An arginine, long and positively charged, sits in a loop of a sulfate transporter from Salmonella enterica, close to a patch of leucines and valines. The target here may be just one domain of that protein, and the binder is an antibody Fv. Every structure and every statement about binding below is computed rather than measured.

The target sequence: MTPQLTWTREAGTLMLAGELDQDVLTPLWDARVEAMTGVTRIDLSQISRVDTGGLALLAHLVNQAKKTGQCRVAVWR

The starting antibody: VH: EVKLEESGGGLVQPGGSMKLSCAASGFTLSEYVMDWVRQSPEKGLEWVAEIHLKFVNYATNYAESVKGRFTISRDDSRSVVYLQMNNLKPEDTGIYYCTGGMLKYWGQGTTLTVSS VL: DIVLTQSPASLAVSLGQRATISCRASESLLRSKMQLLNWFQQKAGQPPKFLIYAASNLYSGVPARFSGSGSGTDFSLIIHPVEEDDTAVYFCQQSRTETITFGGGTKLEIK

Backbone model:
């Protein structure tokens, strides 16, 4: 199995696509400060799977964003 | 090996009810978004319903044609996804597929026939 | 709902040649810089098989002779060179909106 994770940022929303899997999350983890700049909403509508490592990453990103403002997680558009 | 196995299809009269089951094995069901998709010669492939994970309170979505009549649910501890179908209509006739990972993994399907 | 119109409804292609299957969407499938259009293959008696995601990305294990292109409302699946094993119905599918929809399918036969 080859899980994939991609992300894009537009107008305060960070959209994640693919799988939030501990084996493929490192690029997003490394980019977390830059990727979350100006982000108030994380869109999970294109995420097919979340494992325990993925949940931990999400919790961290939300916490990081709350130090500079509010951030919400959404599963719809 | 990922495996999805549907069961519970059969012949039912219009207005009746049926509950489909999808047994998942070879992966951790609680990590995956799960869907039902049906197929018929007249309408082709039609998405039916989607259920998300526990951390988002098992949020669900339905096709307009089945809203209020169908309910998708999951029991992660038993590794099963369900589709409760009520007030069935002839146009609900088809092969019902359980799918996982937003349509990446598919079972073999179970056939529902709604006819007098 | 977004309507996906596939063309042609069927085609026959000689072994080793190029097959091109079109999918047109009733509205743009672009969201946050992604073209949210997927392609599926379905052989007789089998469930659909995931081939391509985000218009042009091959799913794991899919042969390189499959490719996808397009943007906005116009998309293509290209199979080159066509092999006997490619006899199937091909579907496009969109996930841009909450209500997922499929194209009507294109039947590919190998002469």
């Amino acid at each position: 199995m080859t899980p994939q994770l991609t992300w894009t940022r537009e107008a305060g929303t960070l959209m994640l696509a693919g799988e939030l899997d501990q084996d493929v999350l490192t690029p997003l983890w490394d980019a977390r400060v830059e990727a979350m700049t100006g982000v108030t909403r994380i869109d999970l509508s294109q995420i097919s799977r979340v494992d325990t490592g993925g949940l931990a990453l999400l919790a961290h990103l939300v916490n990081q964003a709350k130090k500079t403002g509010q951030c919400r997680v959404a599963v719809w558009r | 090996e990922v495996k999805l196995e549907e069961s519970g299809g059969g012949l039912v009269q219009p207005g009746g009810s049926m509950k489909l089951s999808c047994a998942a094995s070879g992966f951790t069901l609680s990590e995956y978004v799960m869907d039902w998709v049906r197929q018929s010669p007249e309408k082709g492939l039609e998405w039916v319903a989607e259920i998300h994970l526990k951390f988002v309170n098992y949020a669900t979505n339905y096709a307009e044609s089945v809203k209020g009549r169908f309910t998708i649910s999951r029991d992660d501890s038993r590794s099963v996804v369900y589709l409760q179908m009520n007030n069935l209509k002839p146009e609900d006739t088809g092969i019902y597929y359980c799918t996982g990972g937003m349509l990446k993994y598919w079972g073999q399907g179970t056939t529902l026939t709604v006819s007098s | 709902d977004i309507v996906l119109t596939q063309s042609p409804a069927s085609l026959a292609v000689s072994l080793g040649q190029r097959a091109t299957i079109s999918c047109r969407a009733s509205e743009s499938l672009l969201r946050s810089k992604m073209q949210l259009l997927n392609w599926f293959q379905q052989k007789a008696g089998q469930p659909p098989k995931f081939l391509i995601y985000a218009a042009s990305n091959l799913y794991s294990g899919v042969p390189a002779r499959f490719s996808g292109s397009g943007s906005g409302t116009d998309f293509s699946l290209i199979i080159h060179p066509v092999e006997e094993d490619d006899t199937a119905v091909y579907f496009c599918q969109q996930s841009r909106t909450e209500t997922i929809t499929f194209g009507g399918g294109t039947k590919l036969e190998i002469k």

H: and L: mark the heavy and light chains, each numbered sequentially, and residues without a prefix belong to the target. At the start, H:Glu31 forms a salt bridge with that arginine, Arg49, while H:Phe55 lies in the hydrophobic patch. Each design mutates the best sequence so far, the parent sequence, and is compared with it.

The first design has proline in place of H:Lys104 and methionine in place of L:Arg31. It is predicted to bind far more weakly, and no reliable pose emerges. L:Arg31, in CDR-L1, had a salt bridge to Asp43 that neutral methionine cannot make. H:Lys104 only grazed Ser48, but proline could distort CDR-H3, so either mutation may be responsible.

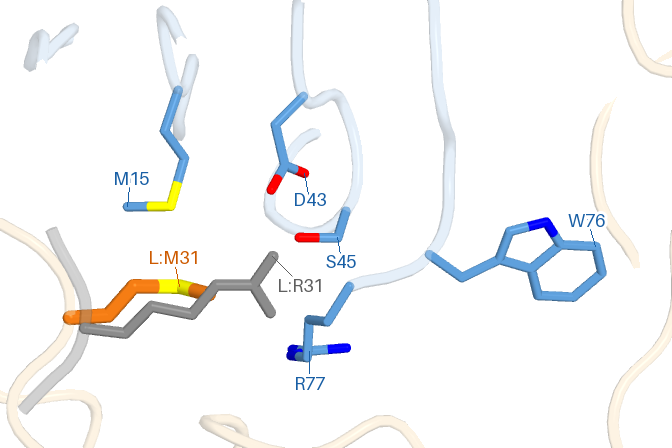
Methionine in place of L:Arg31, overlaid on the parent's pose near Asp43 and Arg77, with the old side chain gray, the new one orange and the target blue. Throughout, dashed lines are the polar contacts of just the one model drawn; some don't hold up in repeat predictions, and the text doesn't count them.

With lysine in place of H:Glu31 and histidine in place of both H:Met102 and L:Ser95, the predicted effect is strongly negative. Again the complex cannot be modelled with confidence. Lysine would bring a positive charge to Arg49 where a salt bridge stood, and the histidines replace residues that met Gln46. Their separate costs are unknown.

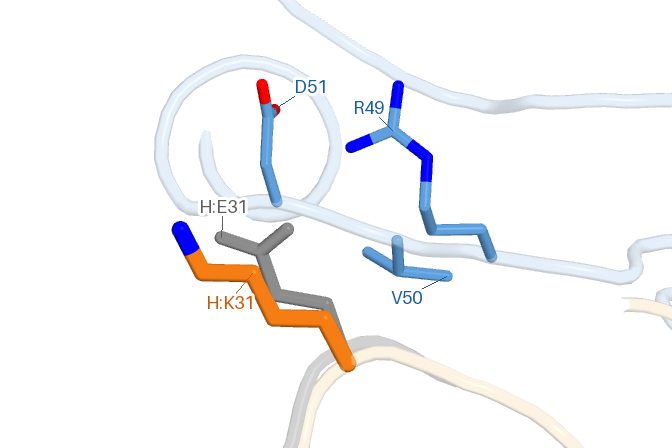
Lysine in place of H:Glu31, with Arg49, Val50 and Asp51.

Isoleucine in place of H:Met102, together with arginine in place of L:Ser60, is predicted to bind more tightly. In CDR-H3, methionine lay along Gln46, Ile47 and Ser48, whereas the shorter isoleucine keeps only Ser48. The new arginine in CDR-L2 reaches Met1. These contacts do not readily explain the gain, but both mutations enter the parent sequence.

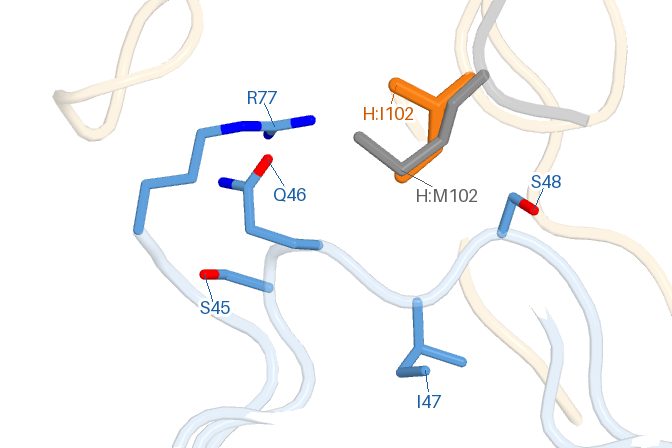
Isoleucine in place of H:Met102, with the loop from Ser45 to Ser48.

Next come lysine in place of L:Arg31 and tyrosine in place of L:Leu36, and the predicted effect is strongly negative. Lysine rests against Met15 and sits near the positive Arg77, without the salt bridge to Asp43. Tyrosine meets Gln46 much as leucine did. The missing bridge is a plausible contributor, though the bulkier ring may also matter.

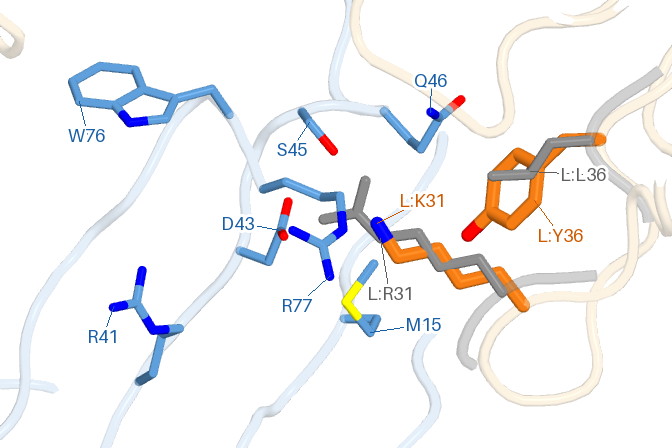
Lysine in place of L:Arg31 and tyrosine in place of L:Leu36, with Met15, Asp43, Gln46 and Arg77.

A design with leucine in place of H:Phe55 and lysine in place of H:Ile102 is predicted to bind more tightly. Leucine keeps this CDR-H2 position against the target's Leu44, Val50, Leu55 and Leu58 and adds Val73, while neighboring H:Val56 gains Val73 and Ala74. Lysine still touches Ser48 and donates a hydrogen bond to the Ser45 backbone, which isoleucine's side chain cannot do. L:Arg60 loses Met1. Both mutations are carried forward.

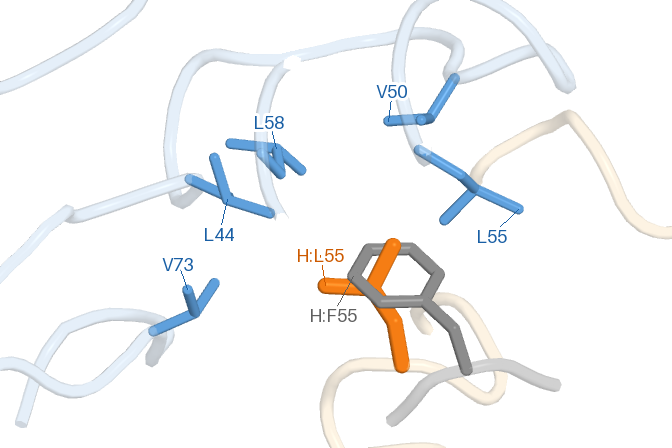
Leucine in place of H:Phe55, among Leu44, Val50, Leu55, Leu58 and Val73.

For leucine in place of H:Val33, serine in place of H:Ala59 and isoleucine in place of L:Arg31, the predicted effect is negative. In the current parent, L:Arg31 bridges to Asp43, hydrogen-bonds to Ser45 and leans on Met15 and Trp76. Isoleucine retains only Met15. H:Leu33 keeps the backbone bond to Ser48 but loses the packing, and H:59 remains marginal. The lost polar contacts are the likeliest cost.

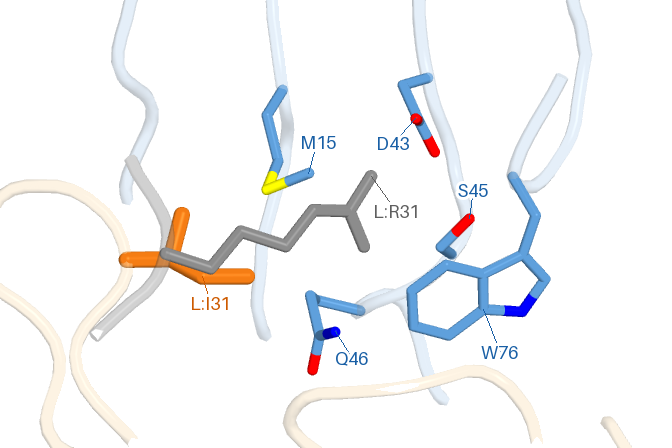
Isoleucine in place of L:Arg31, with Met15, Asp43, Ser45 and Trp76.

Restoring phenylalanine in place of H:Leu55 and serine in place of L:Arg60 leaves predicted binding about the same. The ring contacts Leu55, Leu58 and Val73 but misses Leu44 and Val50, while serine touches Met1. The parent sequence stays. Since this design differs from the starting antibody only by H:Lys102, that lysine can account for the predicted progress so far.

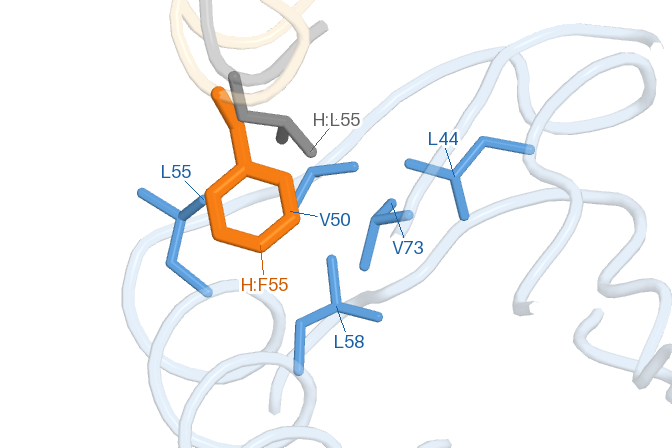
Phenylalanine in place of H:Leu55, with Leu44, Val50, Leu55, Leu58 and Val73.

Arginine in place of H:Tyr32 and tryptophan in place of H:Val33 give a design predicted to bind much more weakly. In CDR-H1, tyrosine's hydrogen bond to Arg49 gives way to a close pairing of positive charges. Tryptophan reaches Leu44, Ile47 and Val50, but the backbone bond to Ser48 disappears and H:Leu55 loses Leu44 and Leu58. Repulsion and crowding may both contribute.

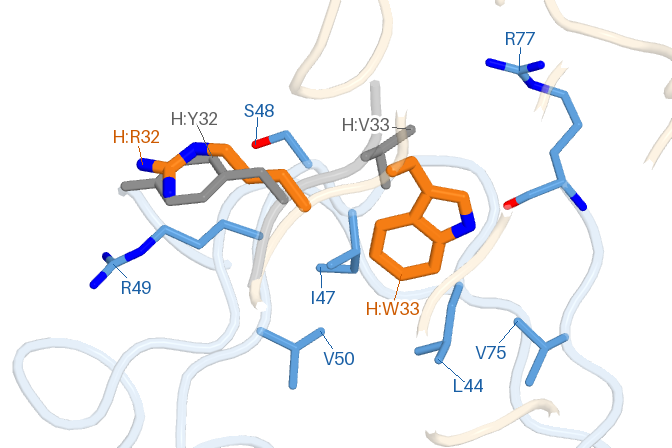
Arginine in place of H:Tyr32 and tryptophan in place of H:Val33, with Leu44, Ser48, Arg49 and Val50.

Phenylalanine in place of H:Leu55 and serine in place of L:Arg60 return, now with valine in place of L:Leu29. The predicted effect is neutral. The ring again meets Leu55, Leu58 and Val73, and neither residue at L:29 makes a lasting contact with the target, which fits its indifference to the swap.

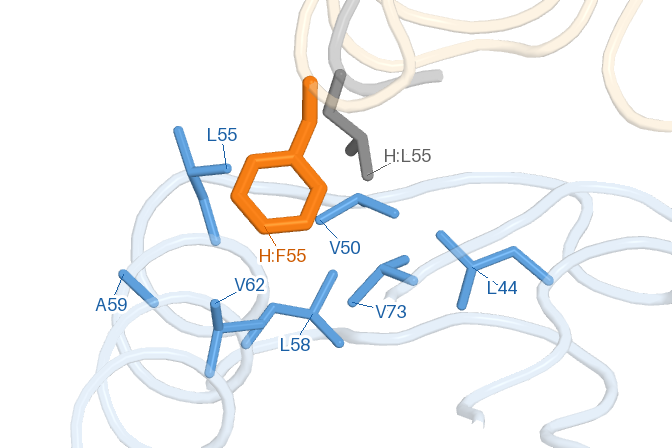
Phenylalanine in place of H:Leu55, with Leu55, Leu58, Val73 and nearby residues.

The next design puts isoleucine in place of H:Leu55, histidine in place of H:Val56 and tyrosine in place of L:Ser32. It is predicted to bind far more weakly. Isoleucine touches only the target's Leu55, and histidine leaves the Val73 to Val75 stretch for Trp76. Tyrosine keeps the backbone bond to Thr8 and extends to Thr13 and Asp43, while L:Arg31 loses Met15 and Ser45. The larger residues may be displacing useful contacts.

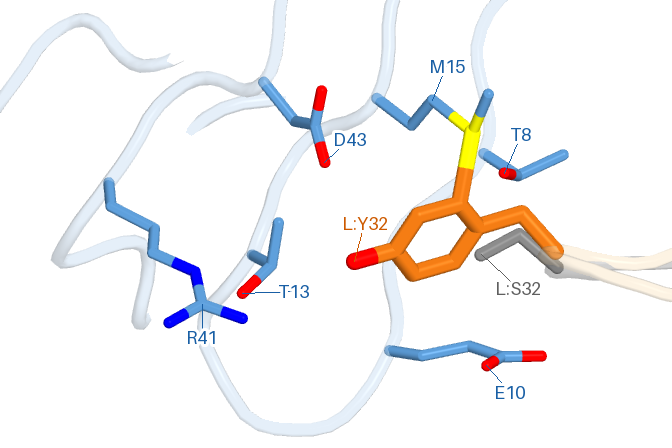
Tyrosine in place of L:Ser32, with Thr8, Thr13, Met15 and Asp43.

With alanine in place of H:Val56 and lysine in place of L:Arg31, the predicted effect is strongly negative. Alanine is too short to cover Val73 and Ala74 and just brushes Val75. Lysine preserves the Asp43 salt bridge this time but lacks arginine's contacts with Ser45 and Trp76. Charge alone may not replace arginine's broad guanidinium group, though the lost valine could explain the drop too.

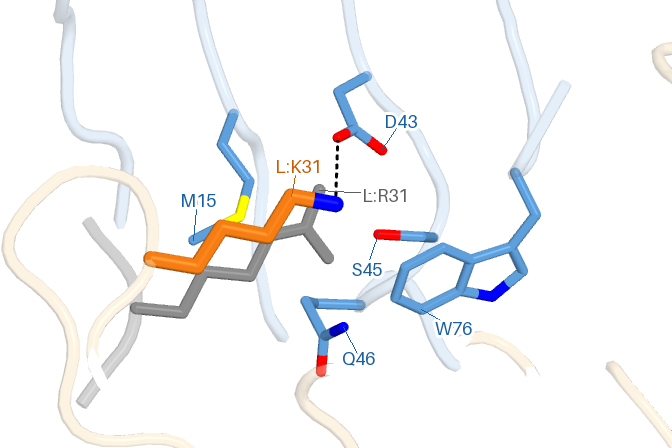
Lysine in place of L:Arg31, with Met15, Asp43, Ser45 and Trp76.

Threonine in place of H:Gly101, paired with lysine in place of L:Ser32, is predicted to bind much more weakly. Lysine gains a salt bridge to Glu10, but the backbone bond to Thr8 goes, as does the bond from L:Arg31 to Ser45. Threonine makes only glancing contact and might strain a loop suited to glycine. A new salt bridge is no guarantee of a gain.

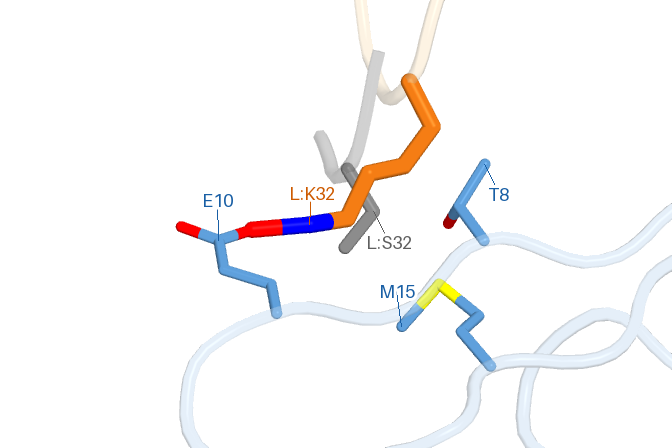
Lysine in place of L:Ser32, with Thr8, Glu10 and Met15.

Glycine in place of both L:Ser32 and L:Ser95 leaves predicted binding essentially unchanged. L:Gly95, in CDR-L3, keeps the backbone bond to Gln46, which needs no side chain. L:Gly32 loses its hold on Thr8 and Met15, and L:Arg31 lets go of Ser45 and Trp76. Those losses alone therefore seem insufficient to explain the earlier drops.

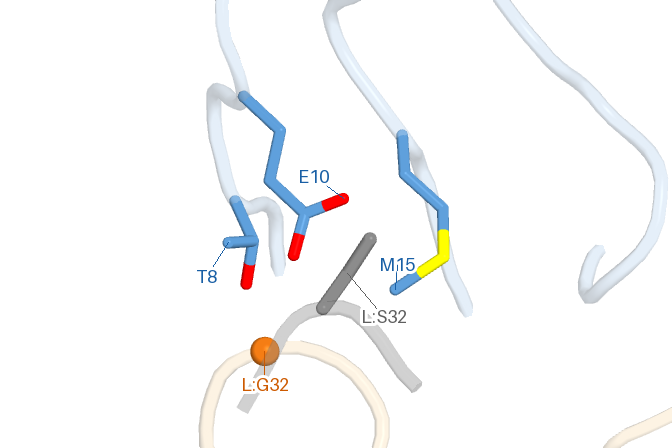
Glycine in place of L:Ser32, with Thr8, Glu10 and Met15.

For aspartate in place of H:Tyr32 and proline in place of L:Arg60, the predicted effect is negative. Aspartate forms a salt bridge with Arg49 but gives up the ring's packing against it. Proline touches Met1 and Pro3, while nearby light-chain residues lose Thr2 and H:Lys102 loses its bond to Ser45. The added charge apparently does not repay these changes.

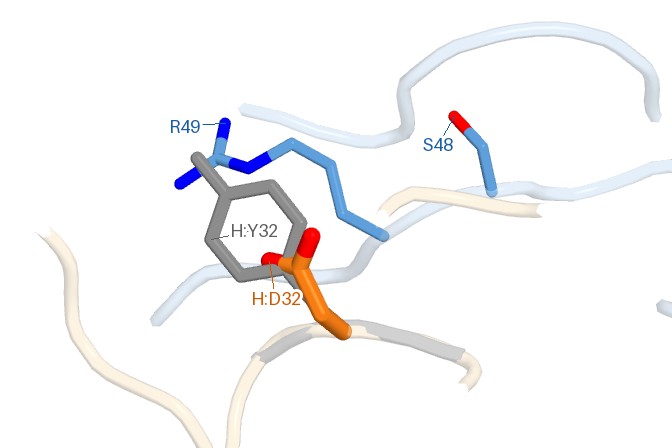
Aspartate in place of H:Tyr32, with Ser48 and Arg49.

Alanine in place of H:Lys54, alongside phenylalanine in place of H:Leu55 and serine in place of L:Arg60, is predicted to bind about as tightly as the parent sequence. The two reversions behave as before. Neither lysine nor alanine at H:54 engages the target steadily, so that side chain appears dispensable.

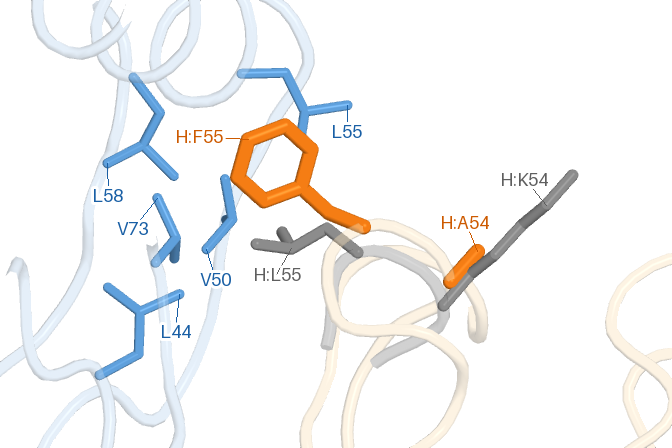
Alanine in place of H:Lys54 and phenylalanine in place of H:Leu55, with Leu55, Leu58 and Val73.

With valine in place of H:Leu55, asparagine in place of L:Ser32 and serine in place of L:Arg60, the design is predicted to bind more tightly. Asparagine's amide can both donate and accept hydrogen bonds. The residue keeps the backbone bond to Thr8 and adds bonds to the backbones of Arg9, Glu10 and Thr13, while L:Lys33 also bonds to the Arg9 backbone. Valine touches only the target's Leu55, and serine meets Met1. The new network is the likeliest source of the gain, though it is not tested alone. All three mutations are kept.

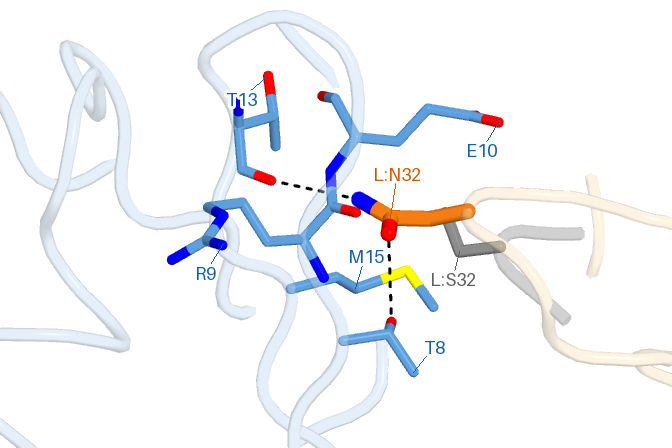
Asparagine in place of L:Ser32, with Thr8, Arg9, Glu10, Thr13 and Met15.

Phenylalanine in place of H:Val33 and leucine in place of H:Tyr105 have a neutral predicted effect. The ring adds Leu44, Ile47 and Val75 and, unlike the earlier tryptophan, preserves the backbone bond to Ser48. H:Lys102 gains bonds to the Leu44 and Ile47 backbones, L:Arg31 loses Met15, and H:105 stays clear of the target. The extra contacts bring no evident benefit, and the parent sequence stands.

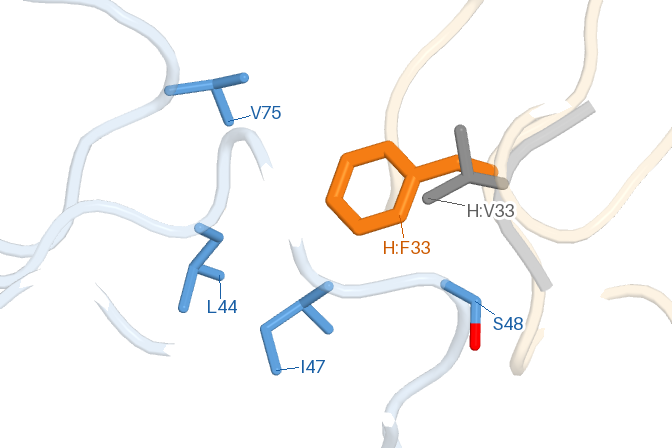
Phenylalanine in place of H:Val33, with Leu44, Ile47, Ser48 and Val75.

The best design overall thus differs from the start by H:Val55, H:Lys102 and L:Asn32. It has a confidently modelled interface and is predicted to bind far more tightly than the starting antibody.

Its sequence: VH: EVKLEESGGGLVQPGGSMKLSCAASGFTLSEYVMDWVRQSPEKGLEWVAEIHLKVVNYATNYAESVKGRFTISRDDSRSVVYLQMNNLKPEDTGIYYCTGGKLKYWGQGTTLTVSS VL: DIVLTQSPASLAVSLGQRATISCRASESLLRNKMQLLNWFQQKAGQPPKFLIYAASNLYSGVPARFSGSGSGTDFSLIIHPVEEDDTAVYFCQQSRTETITFGGGTKLEIK

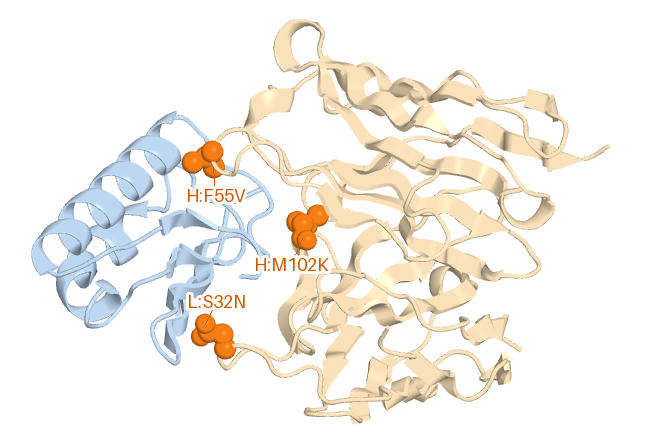
The final complex, with the target pale blue, the binder pale orange and the side chains that differ from the start as orange spheres.

The predictions favor a binder that hydrogen-bonds to the target's exposed backbone. Lysine at H:102 serves Ser45, asparagine at L:32 serves the stretch from Thr8 to Thr13, and the main chain of H:31 and H:33 pairs with Val50 and Ser48. Around Arg49 they favor glutamate at H:31 and tyrosine at H:32, and facing Asp43 they favor arginine at L:31. The hydrophobic patch accepts valine, leucine or phenylalanine at H:55, with valine at H:56 covering Val73 to Val75.

The changes to avoid are less certain, because each came with other mutations. Predicted binding weakens in every design that replaces L:Arg31 or H:Val56, brings positive charge up to Arg49, or puts a long or bulky side chain at L:32. Extra salt bridges and larger contact surfaces do not reliably help, so the predictions favor additions that leave the existing interface in place.